The target is the tRNA threonylcarbamoyladenosine biosynthesis protein TsaE, from an unclassified member of the Parcubacteria group.

Target sequence: MITRSPAETRAAGQAFARQLQAGDVVLLEGPLGSGKTLFVQGIAEGLGASALVTSPSFVLLQEYPLSAERVLRHLDLYRLHDPTVDLDRLGLPELLADPQAITVVEWADRMPVEALAKESRRVHVRFEHGQRENERTLDIDRPQ

Starting nanobody, numbered sequentially along the chain: EVQLVESGGGLVQAGGSLRLSCVASGIPISENIMAWYRQPPGNERDWVATILISFIMYADSVKGRFTVSRDNAKNTLYLQMNSLEPEDTATYYCWDFDTDIWGQGTLVTVSS

Co-folded model of the target and the binder:
């Protein structure tokens, strides 16, 4: 799909959130400034999160309560030096396996495949800059 | 030079409690990503807990029994261990993400 403004990218995230279930892991890939964090802001709004979502690049992980049983987790792998080692050392594979969480991962191309359980429900979203300055291309590829 | 020093290990009976300390020098810990690990005898290091600025994660095996905290004035990370079980017997380490420095470890032995 193509979006033509920050507002459209955010709205795309909000619409996408309707497809999400607890236990889903959303894997966002794309260059800096491609709209990943705006898309996550839309997801959070669509899920009814009460707090403003900001990029967790500095802090690695932020958590947003959704209900007594669900949580939205926003993970950003940009800061990891060696993702294969760092993910394990930080305890992130156990967190990614939480059946009550919806986890959104920015810079997910840095994540080793073994960090996710084979049976995990995952959705890949690939971002690219479009032909125009405010254009973005979003490719949503839901596995079986 | 950055250094992490754990203390507070020892022998404790099952059901007991123990508090471990990790004193940092050469870095402030107030906003650092840090973790506790443990290494049971003859085994690899296992993740116990990670502390971020506003969030703490725990391994499922220790949830509800262990609590991590910081004392920024003392530059110290704590691990409060309650309801200890023989399976908690291990050398406990603290680790700092940014520096990749480990402490020397402190031995905890839980007897049945």

All structures and binding effects described here are computed predictions, not experimental measurements.

## Mutant 1

Problem: The starting nanobody is the first incumbent, the design to beat. How does A35W+A59H+F97L, one substitution in each CDR, compare?

Solution: Predicted binding is much weaker, and the mutant cannot be placed reliably. Binder F97 rests against target L80, D86 and L90, while A35 and A59 only graze target R89 and E94, respectively. Losing the ring at 97 or crowding position 35 could be responsible.

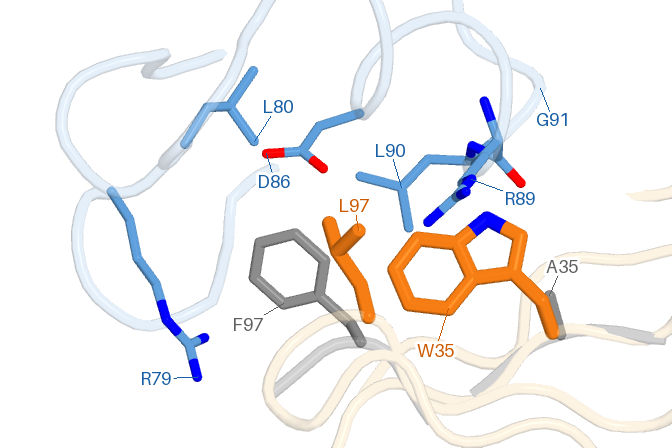
F97L and A35W laid onto the earlier pose near target L80, D86, R89 and L90, with old side chains gray, new ones orange and target residues blue. Here and below, any dashes link polar atoms that lie close in one sampled model; the description keeps to bonds found in a majority of the models.

## Mutant 2

Problem: What does I33H+D98Y, in CDR1 and CDR3, do?

Solution: It weakens predicted binding and leaves the pose uncertain. Binder D98 forms a salt bridge with target R79, which neutral tyrosine cannot replace. Histidine also brings polarity where binder I33 brushes target V59, L60, R79 and L90.

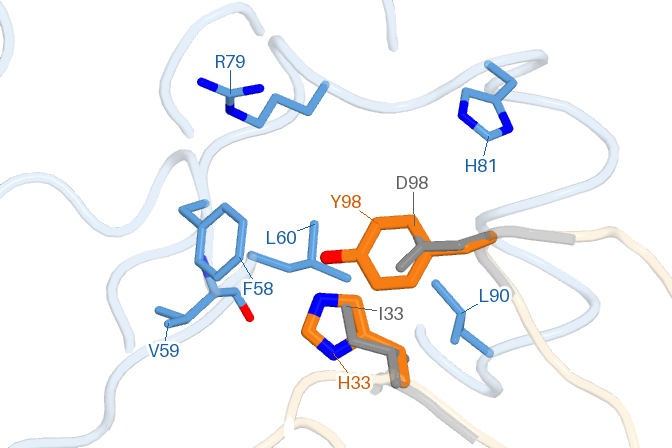
I33H and D98Y with target V59, L60, R79 and L90.

## Mutant 3

Problem: How does CDR2 respond to L52A+I53M+F55W?

Solution: Predicted binding is weaker, with no dependable pose. Binder L52 and F55 both lean on target L61, F55 also meets target E63, and I53 skims target V59. Shrinking one side chain while enlarging another may spoil this fit.

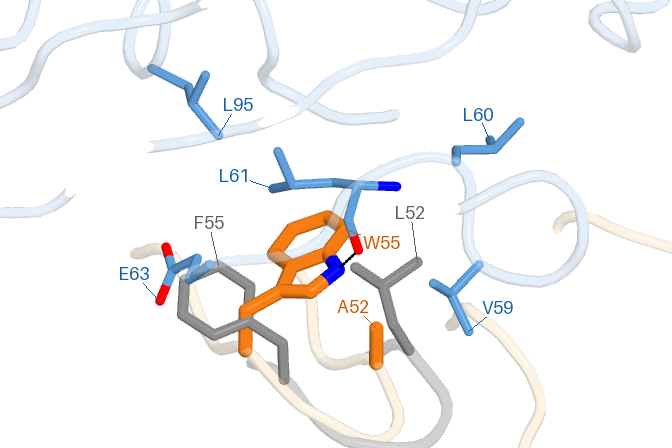
F55W and L52A with target V59, L60, L61 and E63.

## Mutant 4

Problem: What follows from M57I+A59R, both in CDR2?

Solution: Predicted binding is much stronger, and this mutant becomes the incumbent. Binder M57 lay against target L61, L92 and L95, whereas I57 only brushes target L90, G91, L92 and L95. Binder F55 now reaches target L95, but framework Y37 loses its hydrogen bond to the target D88 backbone.

Binder R59, like the alanine before it, just grazes target E94. Its positive charge might offset the repulsion between E94 and binder D60, but the contacts do not explain so large a gain.

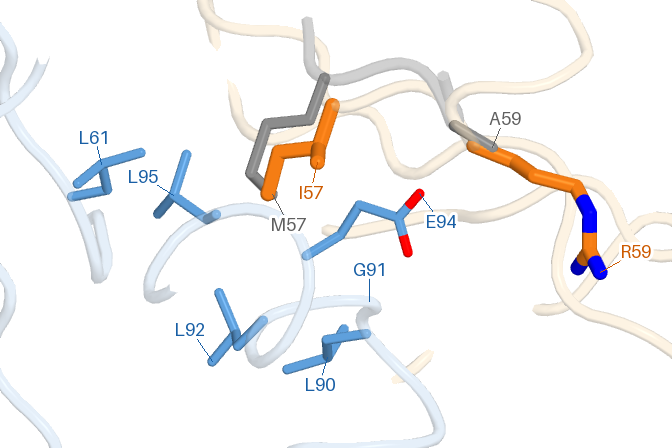
M57I and A59R with target L61, L92, E94 and L95.

## Mutant 5

Problem: How does the new incumbent take T50V+W95A, in CDR2 and CDR3?

Solution: Predicted binding becomes much weaker, and no trustworthy pose emerges. Binder T50 touches target L90 and hydrogen-bonds to its backbone, while binder W95 covers target R89 and L90. Valine lacks the hydroxyl and alanine the ring, so both grips on L90 are probably compromised.

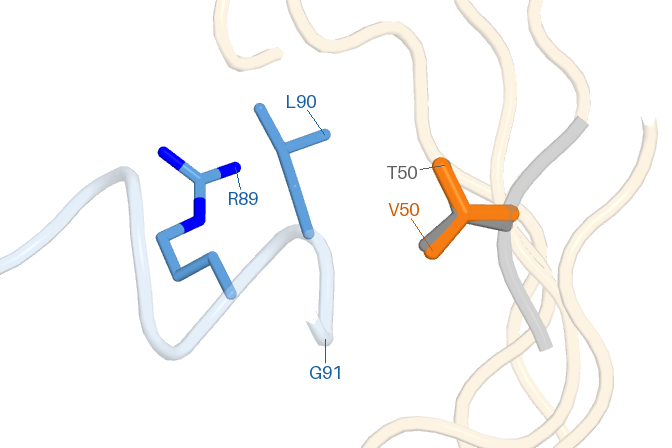
T50V with target R89, L90 and G91.

## Mutant 6

Problem: What is the effect of E31Y+F55E+W95F, spread over the three CDRs?

Solution: The result is much weaker predicted binding, without a settled pose. Binder E31 has no lasting contact to lose, but F55 lies against target L61, E63 and L95, where glutamate would face leucines and a like charge. W95F also shrinks the ring covering target R89 and L90.

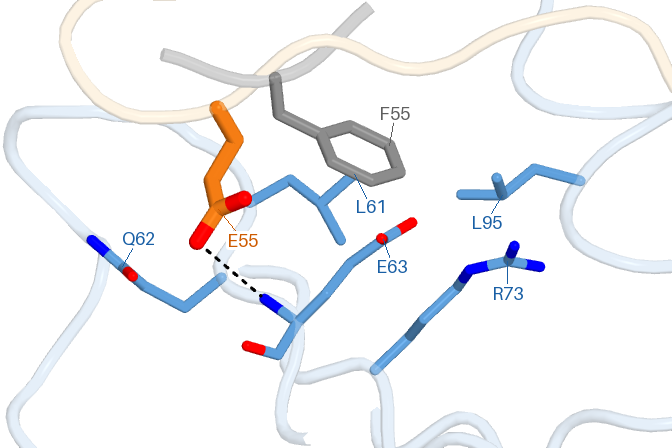
F55E with target L61, E63 and L95.

## Mutant 7

Problem: How does L52P+W95L+F97E, in CDR2 and CDR3, fare?

Solution: Predicted binding is far weaker, and the placement is unreliable. Binder F97 sits against target L80, H81, D86 and L90, so glutamate there may be repelled by D86. Binder position 95 also loses its ring, and proline could distort the loop where L52 meets target L60 and L61.

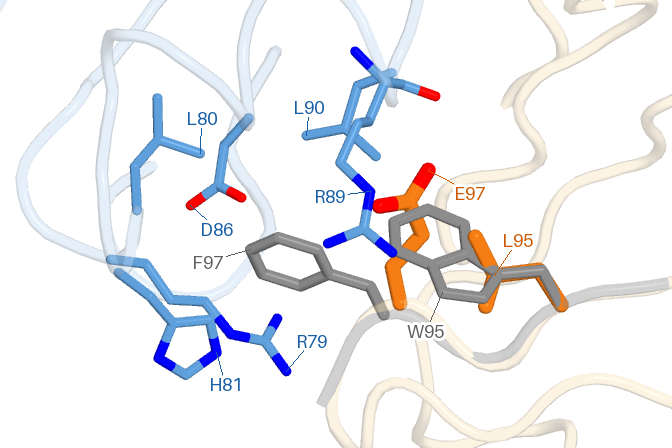
F97E and W95L laid onto the earlier pose near target L80, D86, R89 and L90.

## Mutant 8

Problem: What happens with I53W+W95Y+D98K, also in CDR2 and CDR3?

Solution: Much weaker binding is predicted, with the pose in doubt. Lysine replaces the binder's salt-bridge partner for target R79 with a like charge. Tryptophan adds bulk where binder I53 meets target V59, and tyrosine offers target R89 and L90 less surface than W95 does.

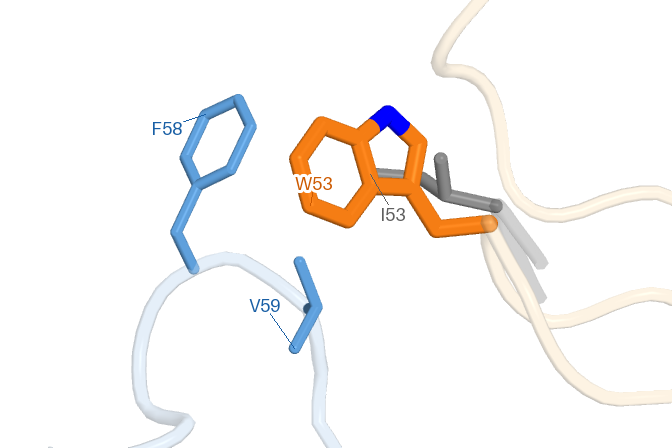
I53W laid onto the earlier pose beside target F58 and V59.

## Mutant 9

Problem: How does L52Y+F97R+D98T compare with the incumbent?

Solution: Its predicted binding is much weaker, and it finds no convincing pose. The binder loses the acid paired with target R79 and gains an arginine next door, plausibly repelling R79 while giving up ring contact with target L80 and L90. Tyrosine at 52 must also fit beside target L60 and L61.

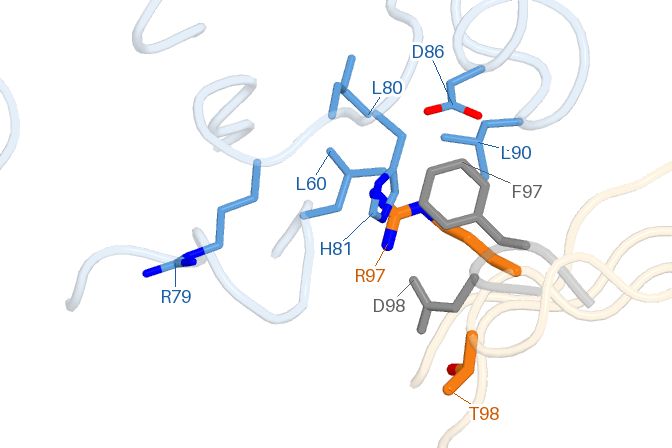
F97R and D98T with target R79, L80, D86 and L90.

## Mutant 10

Problem: What does E31D+I57F+F97Y, one substitution per CDR, do?

Solution: Predicted binding is stronger, so all three are carried forward. Binder Y97 keeps the old ring's contacts and adds hydrogen bonds to target D86 and the backbone of target H81. Binder F57 presses against target L90, G91, L92 and L95, which isoleucine only brushed.

Binder D31 now grazes target R79 and I33 settles against that arginine, while L52 lets go of target L61. Both the added hydroxyl and the fuller nonpolar contact plausibly help, though their shares cannot be separated.

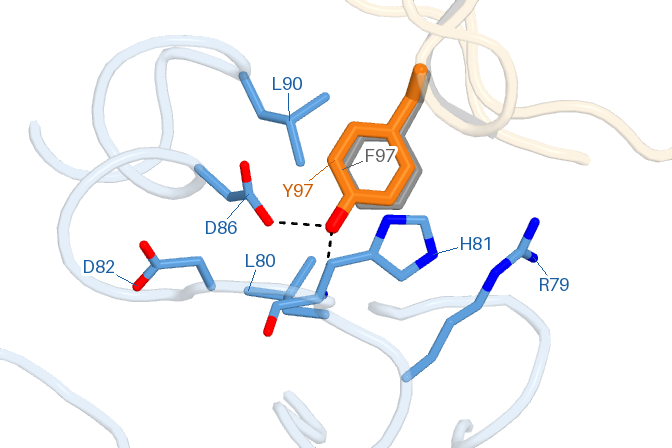
F97Y with target L80, H81, D86 and L90.

## Mutant 11

Problem: Starting from this incumbent, what comes of I33M+F57L+Y97G?

Solution: Predicted binding turns much weaker, and the pose becomes uncertain. Glycine removes the ring and hydroxyl with which binder Y97 holds target L80, H81, D86 and L90, making it the likeliest cause. The substitutions at binder 33, against target R79, and 57, against the target's leucines, may contribute.

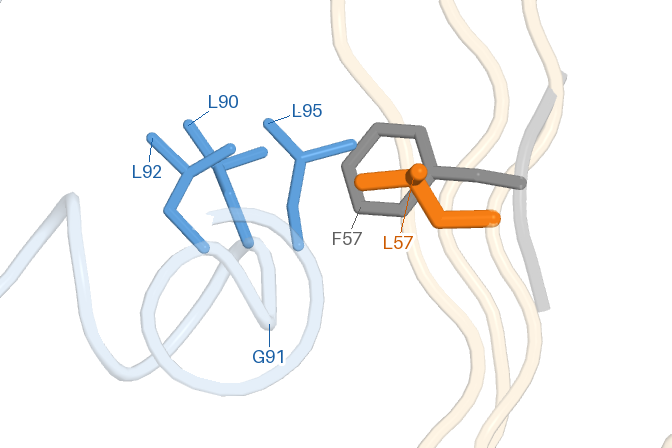
F57L with target L90, G91, L92 and L95.

## Mutant 12

Problem: What is the effect of L52V+F57I in CDR2?

Solution: Predicted binding is about the same, and the incumbent stays. Binder V52 reaches target L60 just as leucine did. Binder I57 keeps only target L95 of the ring's partners, while F55 picks up target R73. That gain may offset the loss, or the ring at 57 may simply be dispensable here.

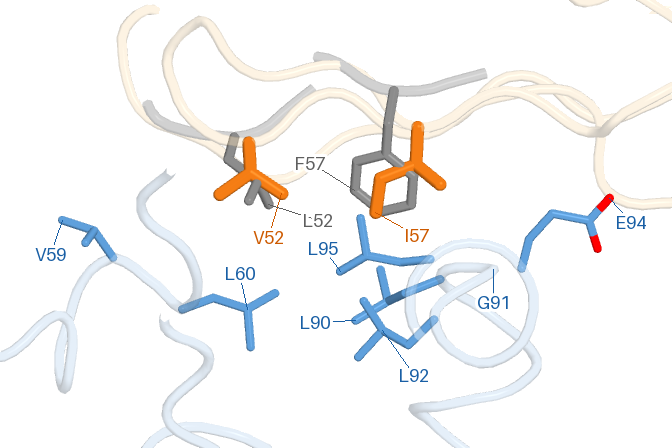
F57I and L52V with target L60, L90, L92 and L95.

## Mutant 13

Problem: How does I33N+L52K+R59L, in CDR1 and CDR2, perform?

Solution: Predicted binding is much weaker, and no pose can be trusted. Binder I33 against target R79 and L52 against target L60 give way to polar side chains, which are costly to bury. R59L also removes the positive charge near target E94.

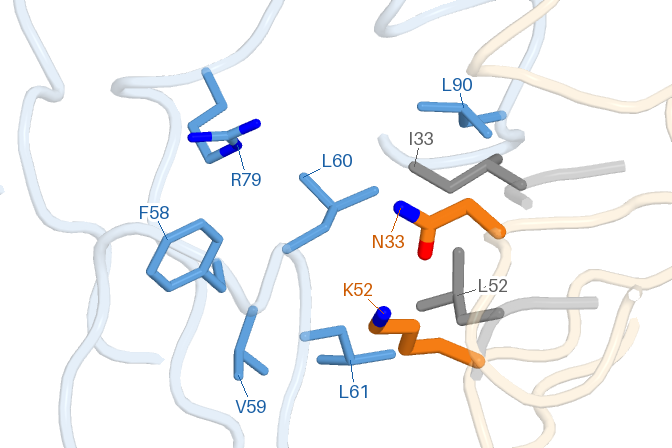
L52K and I33N with target L60, L61 and R79.

## Mutant 14

Problem: What follows from P28N+L52V+F55I, in the same two loops?

Solution: Stronger binding is predicted, making this the incumbent. Binder I55 keeps target L61 and E63, trades L95 for Q62, and perhaps makes room for binder F57, which now reaches target L61. Binder V52 still meets target L60, and position 28 has no lasting contact before or after. Repacking around L61 is a reasonable explanation, although no substitution is isolated.

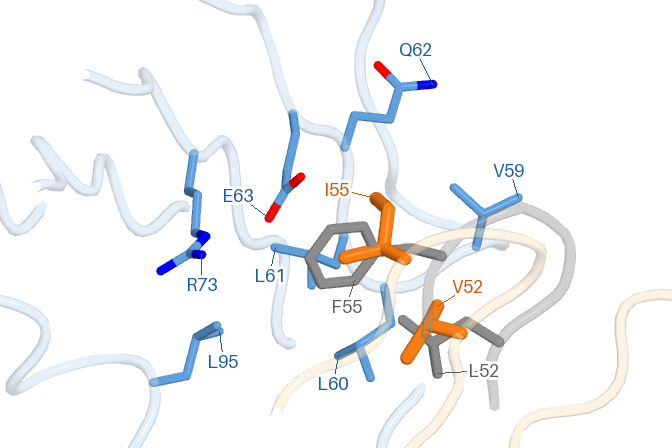
F55I and L52V with target L60, L61, Q62 and E63.

## Mutant 15

Problem: What does T50S+F57Y+Y97D, in CDR2 and CDR3, do to this design?

Solution: It makes predicted binding much weaker and the placement unreliable. Aspartate at binder 97 sets an acid beside target D86, where tyrosine offered a ring and a hydrogen bond. Binder Y57 brings a hydroxyl toward target L61, L92 and L95, and S50 drops a methyl group beside target L90.

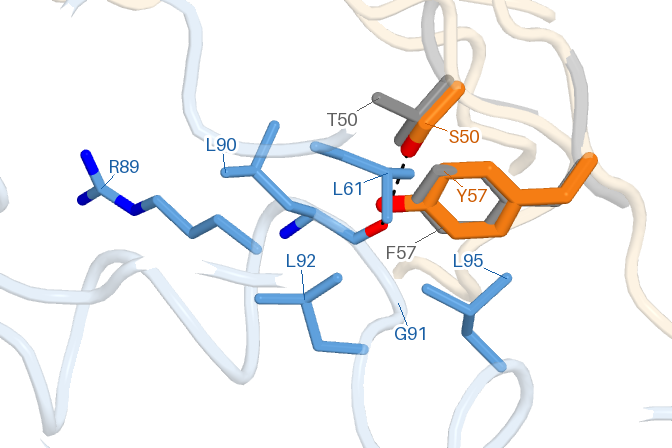
F57Y and T50S with target L61, L90, L92 and L95.

## Mutant 16

Problem: How does CDR3 respond to Y97V+D98E+D100V?

Solution: Predicted binding is much weaker. Binder V97 retains only target L90, losing L80 and the hydrogen bonds to H81 and D86. Binder V100 gives up the salt bridge to target R89, and framework D60 loses its backbone hydrogen bond to target E94, along with their like-charge encounter. Binder E98 still pairs with target R79, so positions 97 and 100 are the likelier causes.

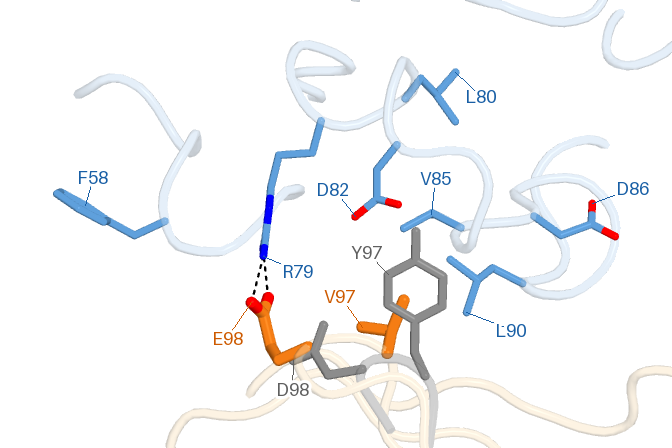
Y97V and D98E with target R79, L80, D86 and L90.

## Mutant 17

Problem: What comes of V52Y+I55N+F57I, all in CDR2?

Solution: The prediction is for much weaker binding. Binder Y52 adds target L61 to its L60 contact, but N55 loses target Q62 and I57 keeps only target L95. In CDR3, binder Y97 loses target L80 and D98 its salt bridge to target R79. Since F57I was tolerated in mutant 12, bulk at 52 or polarity at 55 may be shifting the whole binder.

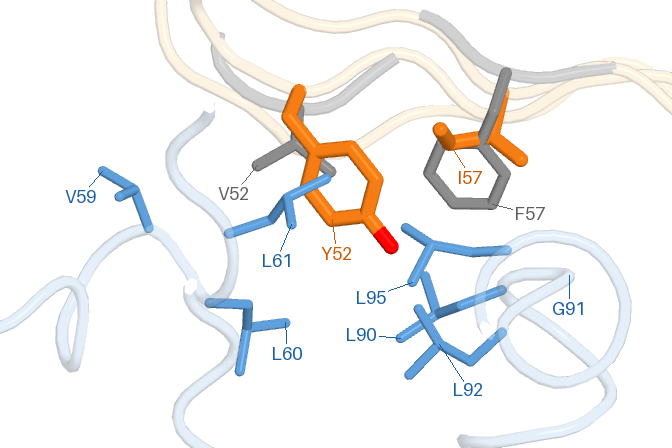
F57I and V52Y with target L60, L61, L92 and L95.

## Mutant 18

Problem: How does T50V+I53A+W95L, in CDR2 and CDR3, compare?

Solution: Predicted binding is weaker, so the incumbent stands. Binder V50 still touches target L90 but cannot hydrogen-bond to its backbone, and A53 no longer holds target V59. Binder L95 merely grazes target R89, and both it and framework W47 lose target L90. The cost probably reflects this loosening around L90 and V59.

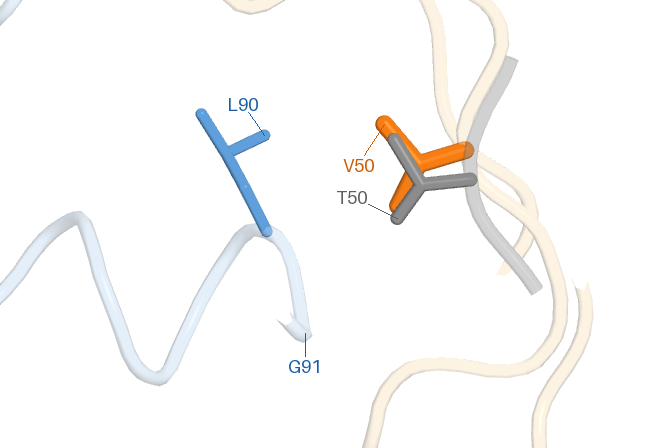
T50V with target L90 and G91.

## What the target wants

The best design is mutant 14, which carries P28N+E31D+L52V+F55I+M57F+A59R+F97Y and has much stronger predicted binding than the start, with a confidently modelled interface.

Final sequence: EVQLVESGGGLVQAGGSLRLSCVASGINISDNIMAWYRQPPGNERDWVATIVISIIFYRDSVKGRFTVSRDNAKNTLYLQMNSLEPEDTATYYCWDYDTDIWGQGTLVTVSS

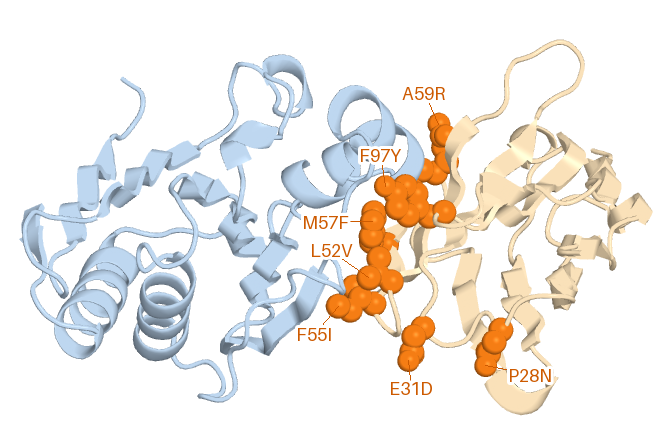
The final complex, with the target pale blue, the binder pale orange and side chains that differ from the start as orange spheres.

Because the substitutions came in groups, single-position preferences are inferences. The predictions favor enclosing the target's helical R89 and L90 with binder Y37, W47, T50 and W95, with Y37 and T50 hydrogen-bonding to the target backbone. They favor an aromatic at binder 97, especially tyrosine, which covers target L80 and L90 while bonding to H81 and D86. Acids at binder 98 and 100 suit target R79 and R89.

Across target V59, L60, L61, L92 and L95, the predictions favor nonpolar side chains: isoleucine at binder 33, 53 and 55, valine or leucine at 52, and phenylalanine or isoleucine at 57. Arginine at binder 59, near target E94, is worth keeping, though its role is unclear.

They disfavor replacing binder T50 or W95, a small or charged residue at 97, removing the acids at 98 and 100, and bulky or polar residues at 52 and 55.